# Nanobody variants against ribosomal protein uL18

The target is bacterial large ribosomal subunit protein uL18.

Target sequence: MGKRTPRELRLRRHNRIRKRVFGTPERPRLNVFRSHVHIYAQVIDDTVGHTLVAASTNEKGWSGSPELTKTQEAALVGKLIAERALQAGITKVVFDRGGYKYHGRVKALAEAAREAGLNF

Starting nanobody, numbered sequentially rather than by an antibody scheme: EVQLVESGGGLVQPGGSLTLSCAASGFTVSNHMNAWYRQAPGKKRELVAGIFSDGFKLYDDSVKGRFTISRDNAKNSVYLQMNSLRAEDTAVYYCARVDTPGLSFEADVWGQGTLVTVSS

Co-folded model of the target and the binder:
């Protein structure tokens, strides 16, 4: 009798990493969540549980285009979250890969955020 | 009238290099996102490289480290430097202006295309 699904195992891995990654007002947490279709980024102050800025391929106004790959969309989300963070006065973050390995869409988002000016 | 005209395509051996040029008229390239797309026979068109008005650059994973997008504002032109060419790079290459307002990332002006053939 199976007690855990692949999704449940992923959630347990995510929670373990989150215990070690904590965002403060001075260095908030850049969190990434990835579904099959979308990628989401949030910059979070964990001391008060508030999302300071967010960006995703699922937000209002995002239509993308059929010529973009998921990795390219992730890079655009990375650029967008960095721009929004900088406009809110946030220059430094601690990265939380959300239990995902550092490759593919997660890596593309992080690399673009660094290139757009976030320090982490 | 807004126009984009590509040049520089041709036949090249694997491992070789080409520079594609895109001359723009009717608009200022530095005020927009501009990109190179390619379409091989039987495949869907894909974004190869893009350059944003602020200079941020976006690449397809398959060309990172080999291709470089750039622009020359004085000549109102966009370029694609293609190095270490492979047979898989054989395609018609299109220059395009990309609509970024509203996060659509759709090309709204296309060139006629220039053929690049990399013989194996």
């Amino acid at each position: 009798m199976g007690k855990r699904t692949p999704r449940e195992l992923r959630l347990r891995r995510h929670n373990r990493i989150r215990k070690r990654v904590f965002g403060t007002p001075e260095r908030p947490r850049l969190n990434v969540f990835r579904s099959h279709v979308h990628i989401y980024a949030q910059v979070i102050d964990d001391t008060v549980g508030h999302t300071l800025v967010a960006a995703s391929t699922n937000e209002k106004g995002w239509s993308g285009s059929p010529e973009l790959t998921k990795t390219q969309e992730a890079a655009l989300v990375g650029k967008l979250i960095a721009e929004r963070a900088l406009q809110a006065g946030i220059t430094k973050v601690v990265f939380d890969r959300g239990g995902y390995k550092y490759h593919g869409r997660v890596k593309a988002l992080a690399e673009a955020a660094r290139e757009a000016g976030l320090n982490f | 009238e807004v126009q984009l005209v590509e040049s520089g395509g041709g036949l090249v051996q694997p491992g070789g290099s080409l520079t594609l040029s895109c001359a723009a008229s009717g608009f200022t390239v530095s005020n927009h996102m501009n990109a190179w797309y390619r379409q091989a026979p039987g495949k869907k068109r894909e974004l190869v490289a893009g350059i944003f008005s602020d200079g941020f650059k976006l690449y397809d994973d398959s060309v990172k480290g080999r291709f470089t997008i750039s622009r020359d504002n004085a000549k109102n032109s966009v370029y694609l430097q293609m190095n270490s060419l492979r047979a898989e790079d054989t395609a018609v290459y299109y220059c395009a202006r990309v609509d970024t307002p509203g996060l659509s990332f759709e090309a709204d002006v296309w060139g006629q295309g220039t053929l690049v053939t990399v013989s194996s």

Every structure and binding change described here is a computed prediction, not a measurement.

## L58N

The first candidate carries L58N in the binder's CDR2, and its predicted binding is much weaker. In the parent, L58 rests against target L76, whereas the candidate cannot be placed reliably on the target. Asparagine is similar in size but polar, so it probably makes a poor partner for the target's leucine. The starting design remains the parent.

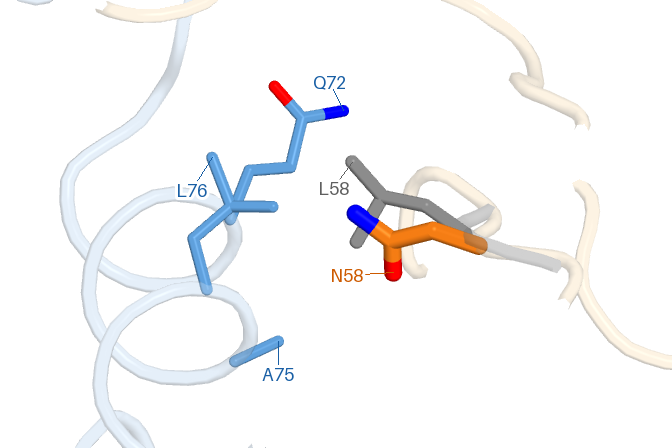
L58N laid onto the parent's pose, with the old side chain gray, the new one orange, and target Q72, A75 and L76 blue. Throughout, dashed lines are the polar contacts of just the one model drawn; the text follows the consensus of the predictions, so the two can differ.

## S104G

S104G, in CDR3, is strongly disfavored by the calculation and is dropped. The backbone of binder S104 hydrogen-bonds to that of target G64, but with glycine no dependable complex emerges. Glycine could make the same bond, so the cause may lie in the loop's shape or flexibility.

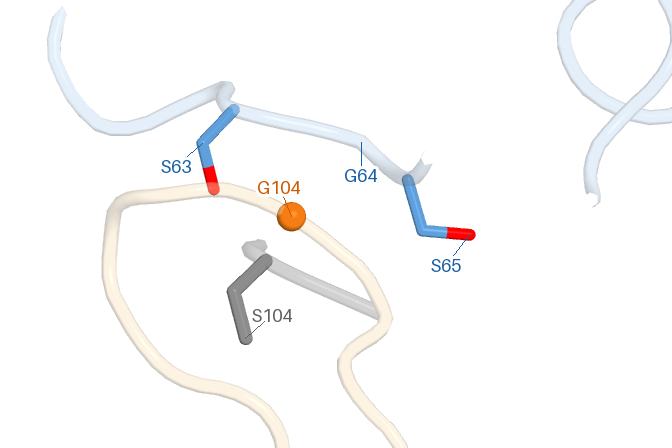
S104G overlaid on the parent's pose, beside target S63, G64 and S65.

## F105T

The CDR3 edit F105T is predicted to be very harmful, and the parent stands. Binder F105 lies against a hydrophobic patch formed by target W62, L68 and L76. The candidate's placement is uncertain, plausibly because a small, partly polar threonine cannot cover that patch.

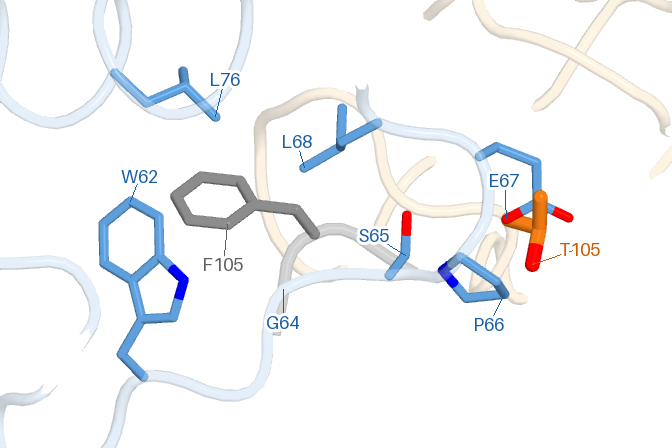
F105T on the parent's pose, with target residues including W62, L68 and L76.

## L58I

L58I is computed to be unfavorable and is set aside. Isoleucine is hydrophobic like the leucine that meets target L76, yet it gives no reliable pose. Its branch sits closer to the backbone, which suggests that this CDR2 contact depends on shape as well as greasiness.

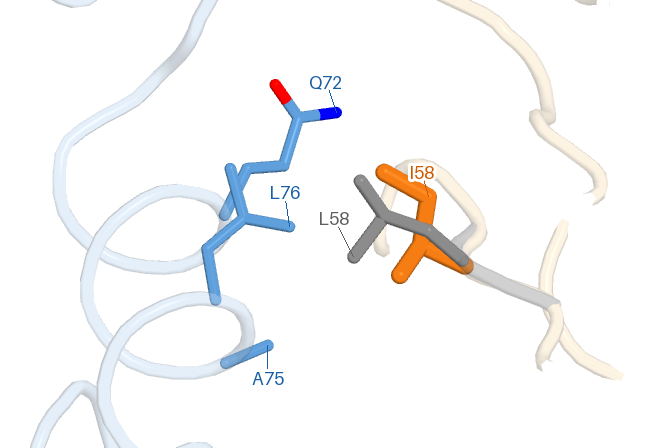
L58I beside target Q72, A75 and L76.

## L58S

With L58S, the nanobody is expected to be a much weaker binder, so leucine stays. The candidate has no well-defined position on the target. Serine is short and polar, and probably cannot replace the nonpolar contact with target L76.

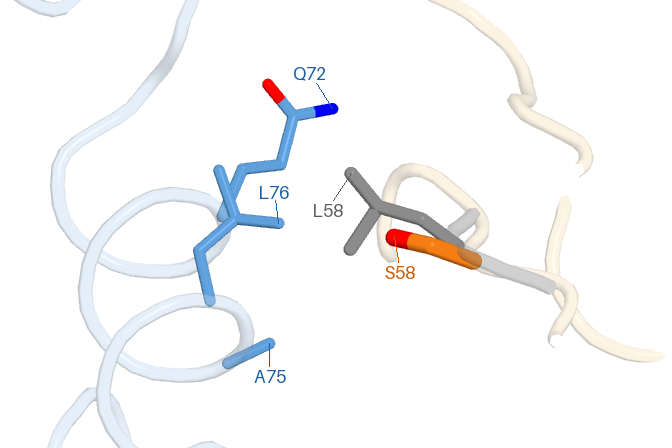
L58S superimposed on the parent's pose, near target Q72, A75 and L76.

## F56L

The calculation strongly disfavors F56L in CDR2, and the edit is discarded. In the parent, the ring contacts target K79, A112, E115 and A116; with leucine, the arrangement is unresolved. Alanines and the carbon stems of charged residues can form a nonpolar surface, which a broad ring may cover better than leucine does.

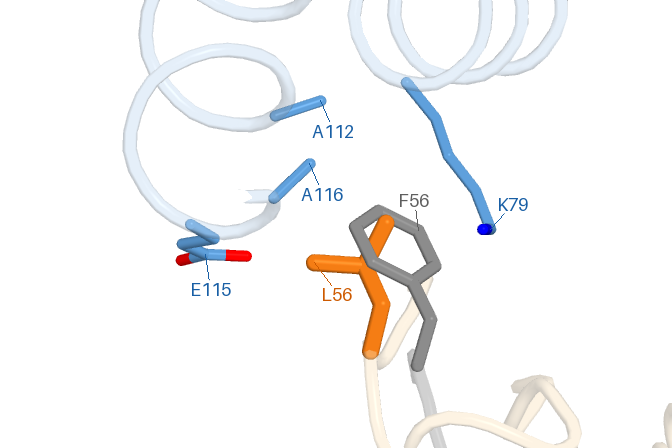
F56L with target K79, A112, E115 and A116.

## F52Y

Predicted binding is far weaker with F52Y, another CDR2 edit, and it is not kept. Binder F52 sits against target L76 and K79. Tyrosine adds only a hydroxyl, which might be crowded or lack a hydrogen-bond partner, though the candidate's pose is too uncertain to tell.

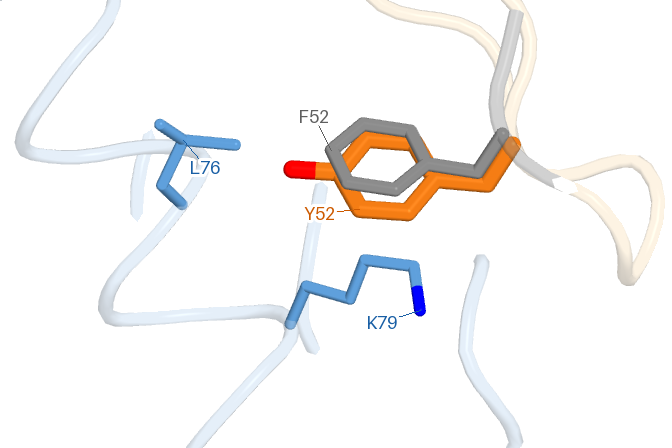
F52Y next to target L76 and K79.

## E106D

E106D, in CDR3, is predicted to be harmless, with no clear gain either. Binder E106 leans on target S65, while the shorter aspartate keeps the charge but only grazes G64, S65 and P66. Binder L47 also loses its contact with target L68. Neither lost contact appears decisive, and the parent is retained.

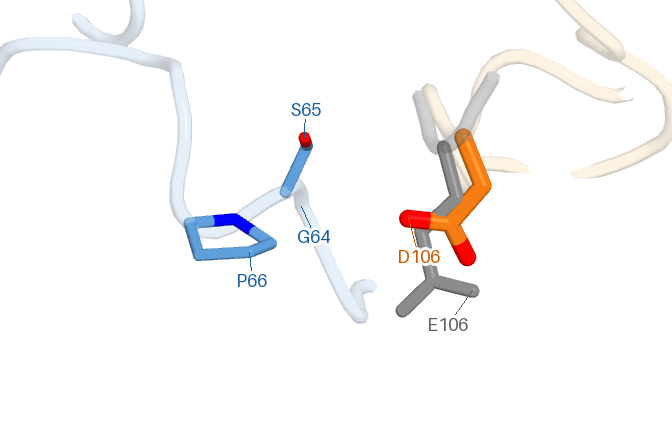
E106D alongside target G64, S65 and P66.

## S104Q

S104Q is computed to be highly unfavorable, so serine remains. The parent's backbone hydrogen bond to target G64 gives way to an ill-defined complex. Since both glycine and the larger glutamine fare badly, serine may have the size and conformational preferences that suit this part of CDR3.

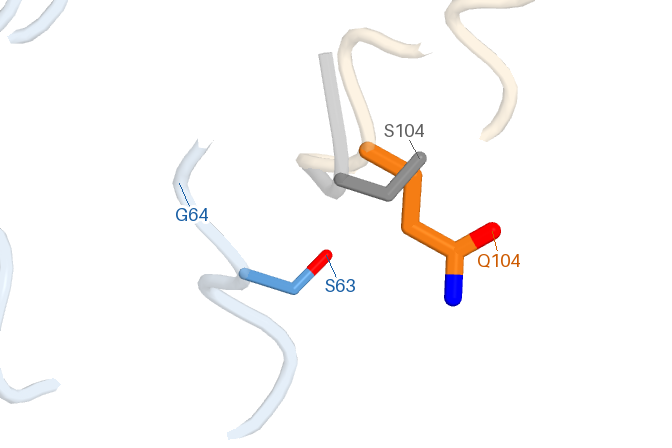
S104Q near target S63 and G64.

## F52E

The F52E candidate is expected to bind much more weakly and is dropped. Glutamate might in principle pair with target K79, but no trustworthy pose supports that idea. It replaces the ring that covers target L76 and K79 with a charge. Together with F52Y, this suggests a site that tolerates polar groups poorly.

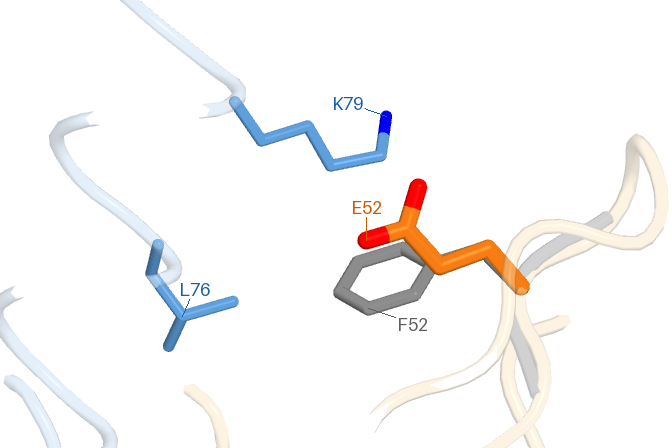
F52E placed on the parent's pose, with target L76 and K79.

## F105L

F105L makes predicted binding much weaker, leaving the parent unchanged. Leucine preserves hydrophobic character, but the candidate does not settle convincingly on the target. The patch of target W62, L68 and L76 seems to call for the area or flatness of an aromatic ring.

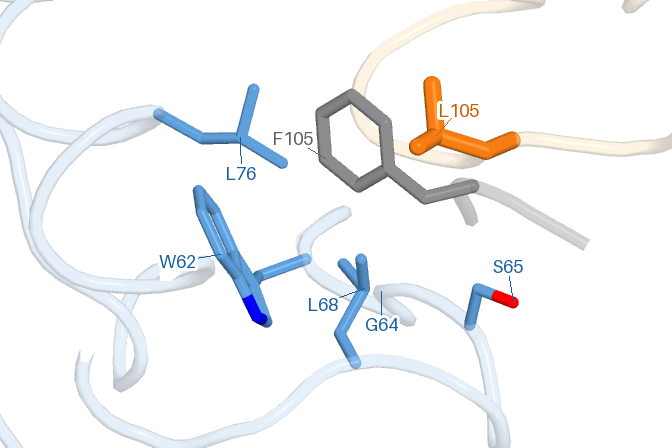
F105L with target residues including W62, L68 and L76.

## G102S

G102S, in CDR3, is favored by the calculation, and this candidate becomes the parent. Both glycine and serine only brush target G61, and binder E106 loses its contact with target S65, so the contacts do not explain the gain. One possibility is that serine restricts the loop to shapes suited to the target.

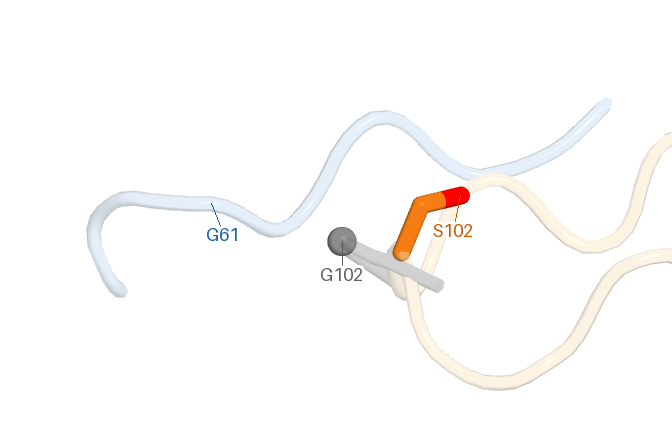
G102S beside target G61.

## N34V

The CDR1 edit N34V is predicted to be helpful and joins G102S in the parent. Neither asparagine nor valine touches the target consistently, so the interface offers no direct explanation. Valine favors β-strands and may steady the nanobody beneath its binding loops.

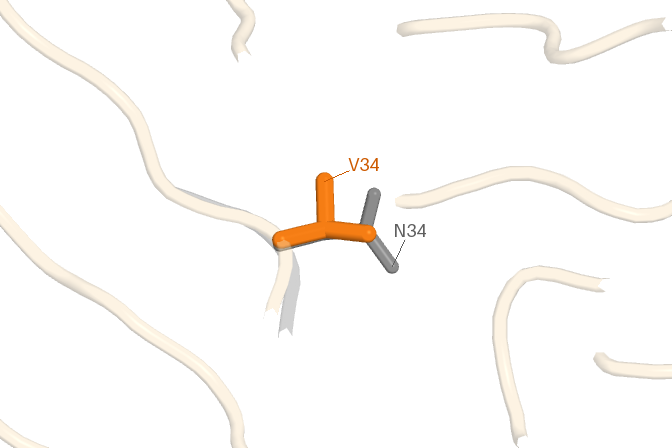
N34V, with no target residue near enough to be drawn.

## F56Q

F56Q is computed to be very unfavorable and is not carried forward. Glutamine still lies against target K79, E115 and A116, and adds hydrogen bonds to K79 and the backbone of A112. Elsewhere, however, binder L58 loses contact with target L76, binder L103 with target W62, and binder F105 with target L68. The ring may help seat the whole interface in a way that the new polar bonds do not.

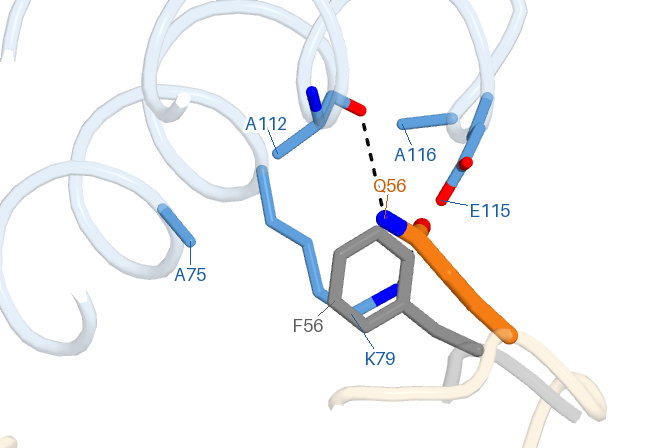
F56Q among target A75, K79, A112, E115 and A116.

## F56D

With F56D, predicted binding is far weaker, and phenylalanine is retained. No reliable complex is obtained for this candidate. Aspartate offers a charge complementary to target K79, but would also sit near target E115. Loss of the broad ring is common to all three edits at this position and is the simplest explanation.

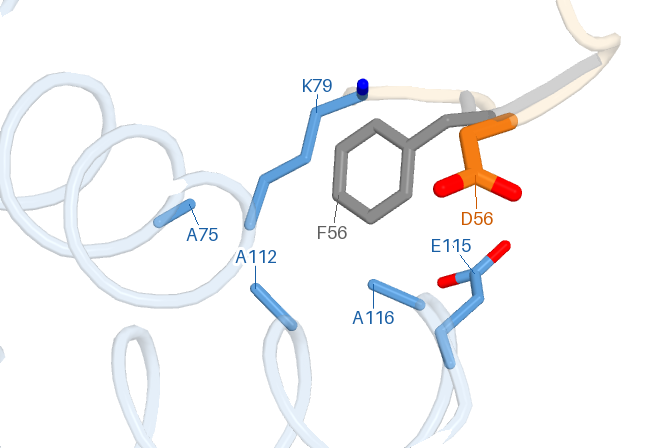
F56D laid over the parent's pose, with target A75, K79, A112, E115 and A116.

## K57A

K57A, in CDR2, is predicted to be harmful, so lysine stays. Both side chains make only glancing contact with target E115, which leaves the loss unexplained by packing. Lysine may contribute a longer-range attraction to that glutamate, or support the shape of CDR2.

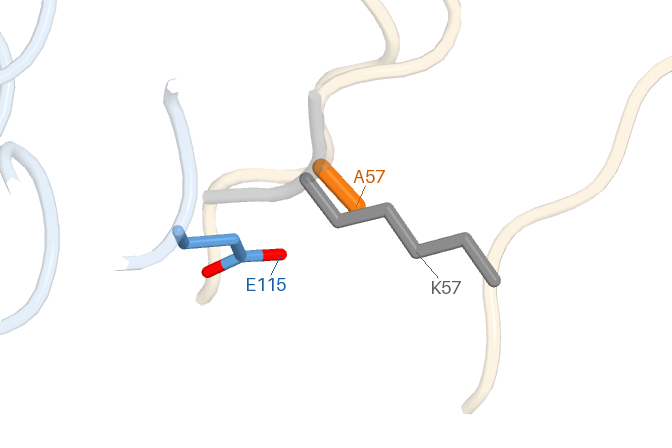
K57A near target E115.

## S104M

The calculation heavily disfavors S104M, and the parent is kept. In the current parent, S104 only skims target S63, G64 and S65, and methionine does the same. The contacts do not account for the drop, but it fits the idea that serine supports the local conformation of CDR3.

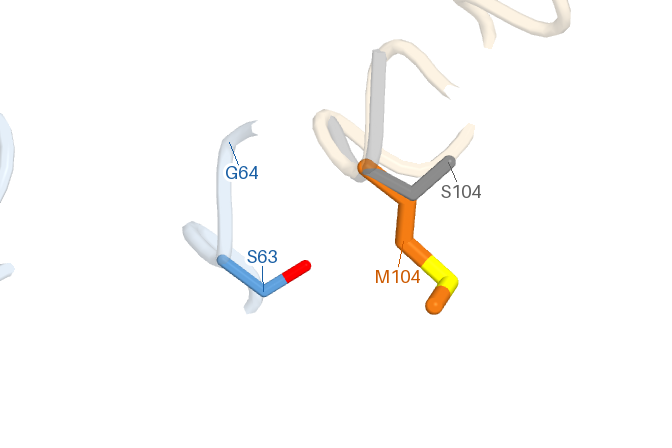
S104M beside target S63 and G64.

## F105Y

F105Y gives stronger predicted binding and is carried forward. Tyrosine keeps the ring's contacts with target W62, L68 and L76, and its backbone now forms a hydrogen bond to target S65. The gain may come from a better-seated loop with its aromatic packing intact; no contact is traced specifically to the new hydroxyl.

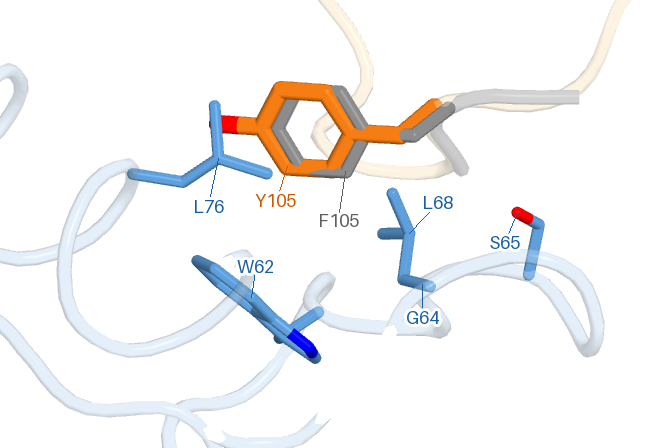
F105Y with target W62, G64, S65, L68 and L76.

## G102S/N34V/F105Y

The best design overall combines G102S/N34V/F105Y and is expected to be a much stronger binder than the start. Its interface is modelled with confidence.

Final sequence: EVQLVESGGGLVQPGGSLTLSCAASGFTVSNHMVAWYRQAPGKKRELVAGIFSDGFKLYDDSVKGRFTISRDNAKNSVYLQMNSLRAEDTAVYYCARVDTPSLSYEADVWGQGTLVTVSS

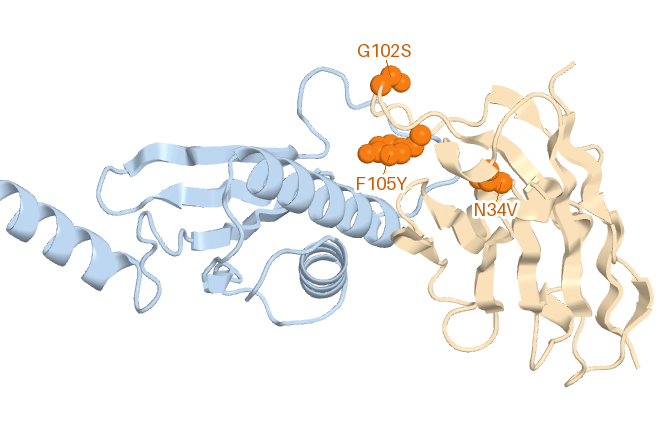
The whole final complex, with the target pale blue, the binder pale orange, and the side chains changed by G102S/N34V/F105Y as orange spheres.

## What uL18 wants from a binder

The predictions favor well-fitted hydrophobic side chains against the target's helices and the adjoining loop. Binder position 105 calls for an aromatic ring over target W62, L68 and L76, with tyrosine the best of those tried. In CDR2, the preferred residues are F52 against target L76 and K79, F56 against target K79, A112 and E115, and L58 against target Q72 and L76.

Along the target loop, the calculation prefers serine at binder positions 102 and 104, the latter bonding through its backbone to target G64 in the final model. It also favors binder V34 and K57, although they have little or no direct contact.

Other modelled contacts are untested by edits. Binder L103 lies against target G61, W62 and L80 and pairs with the backbone of S63 and G64. In the framework, Y37, R45 and L47 gather around target E67, with R45 forming a salt bridge, while binder D60 hydrogen-bonds to target Q72. Binder D54 forms a salt bridge with target K79 but sits near the like charge of target E83.

The predictions argue against replacing the rings at binder positions 52, 56 and 105 with nonaromatic side chains, changing the branching or polarity of L58, and putting glycine or a long side chain at 104. Even conservative edits depend on the site: the same added hydroxyl is predicted to help at 105 and to do great harm at 52.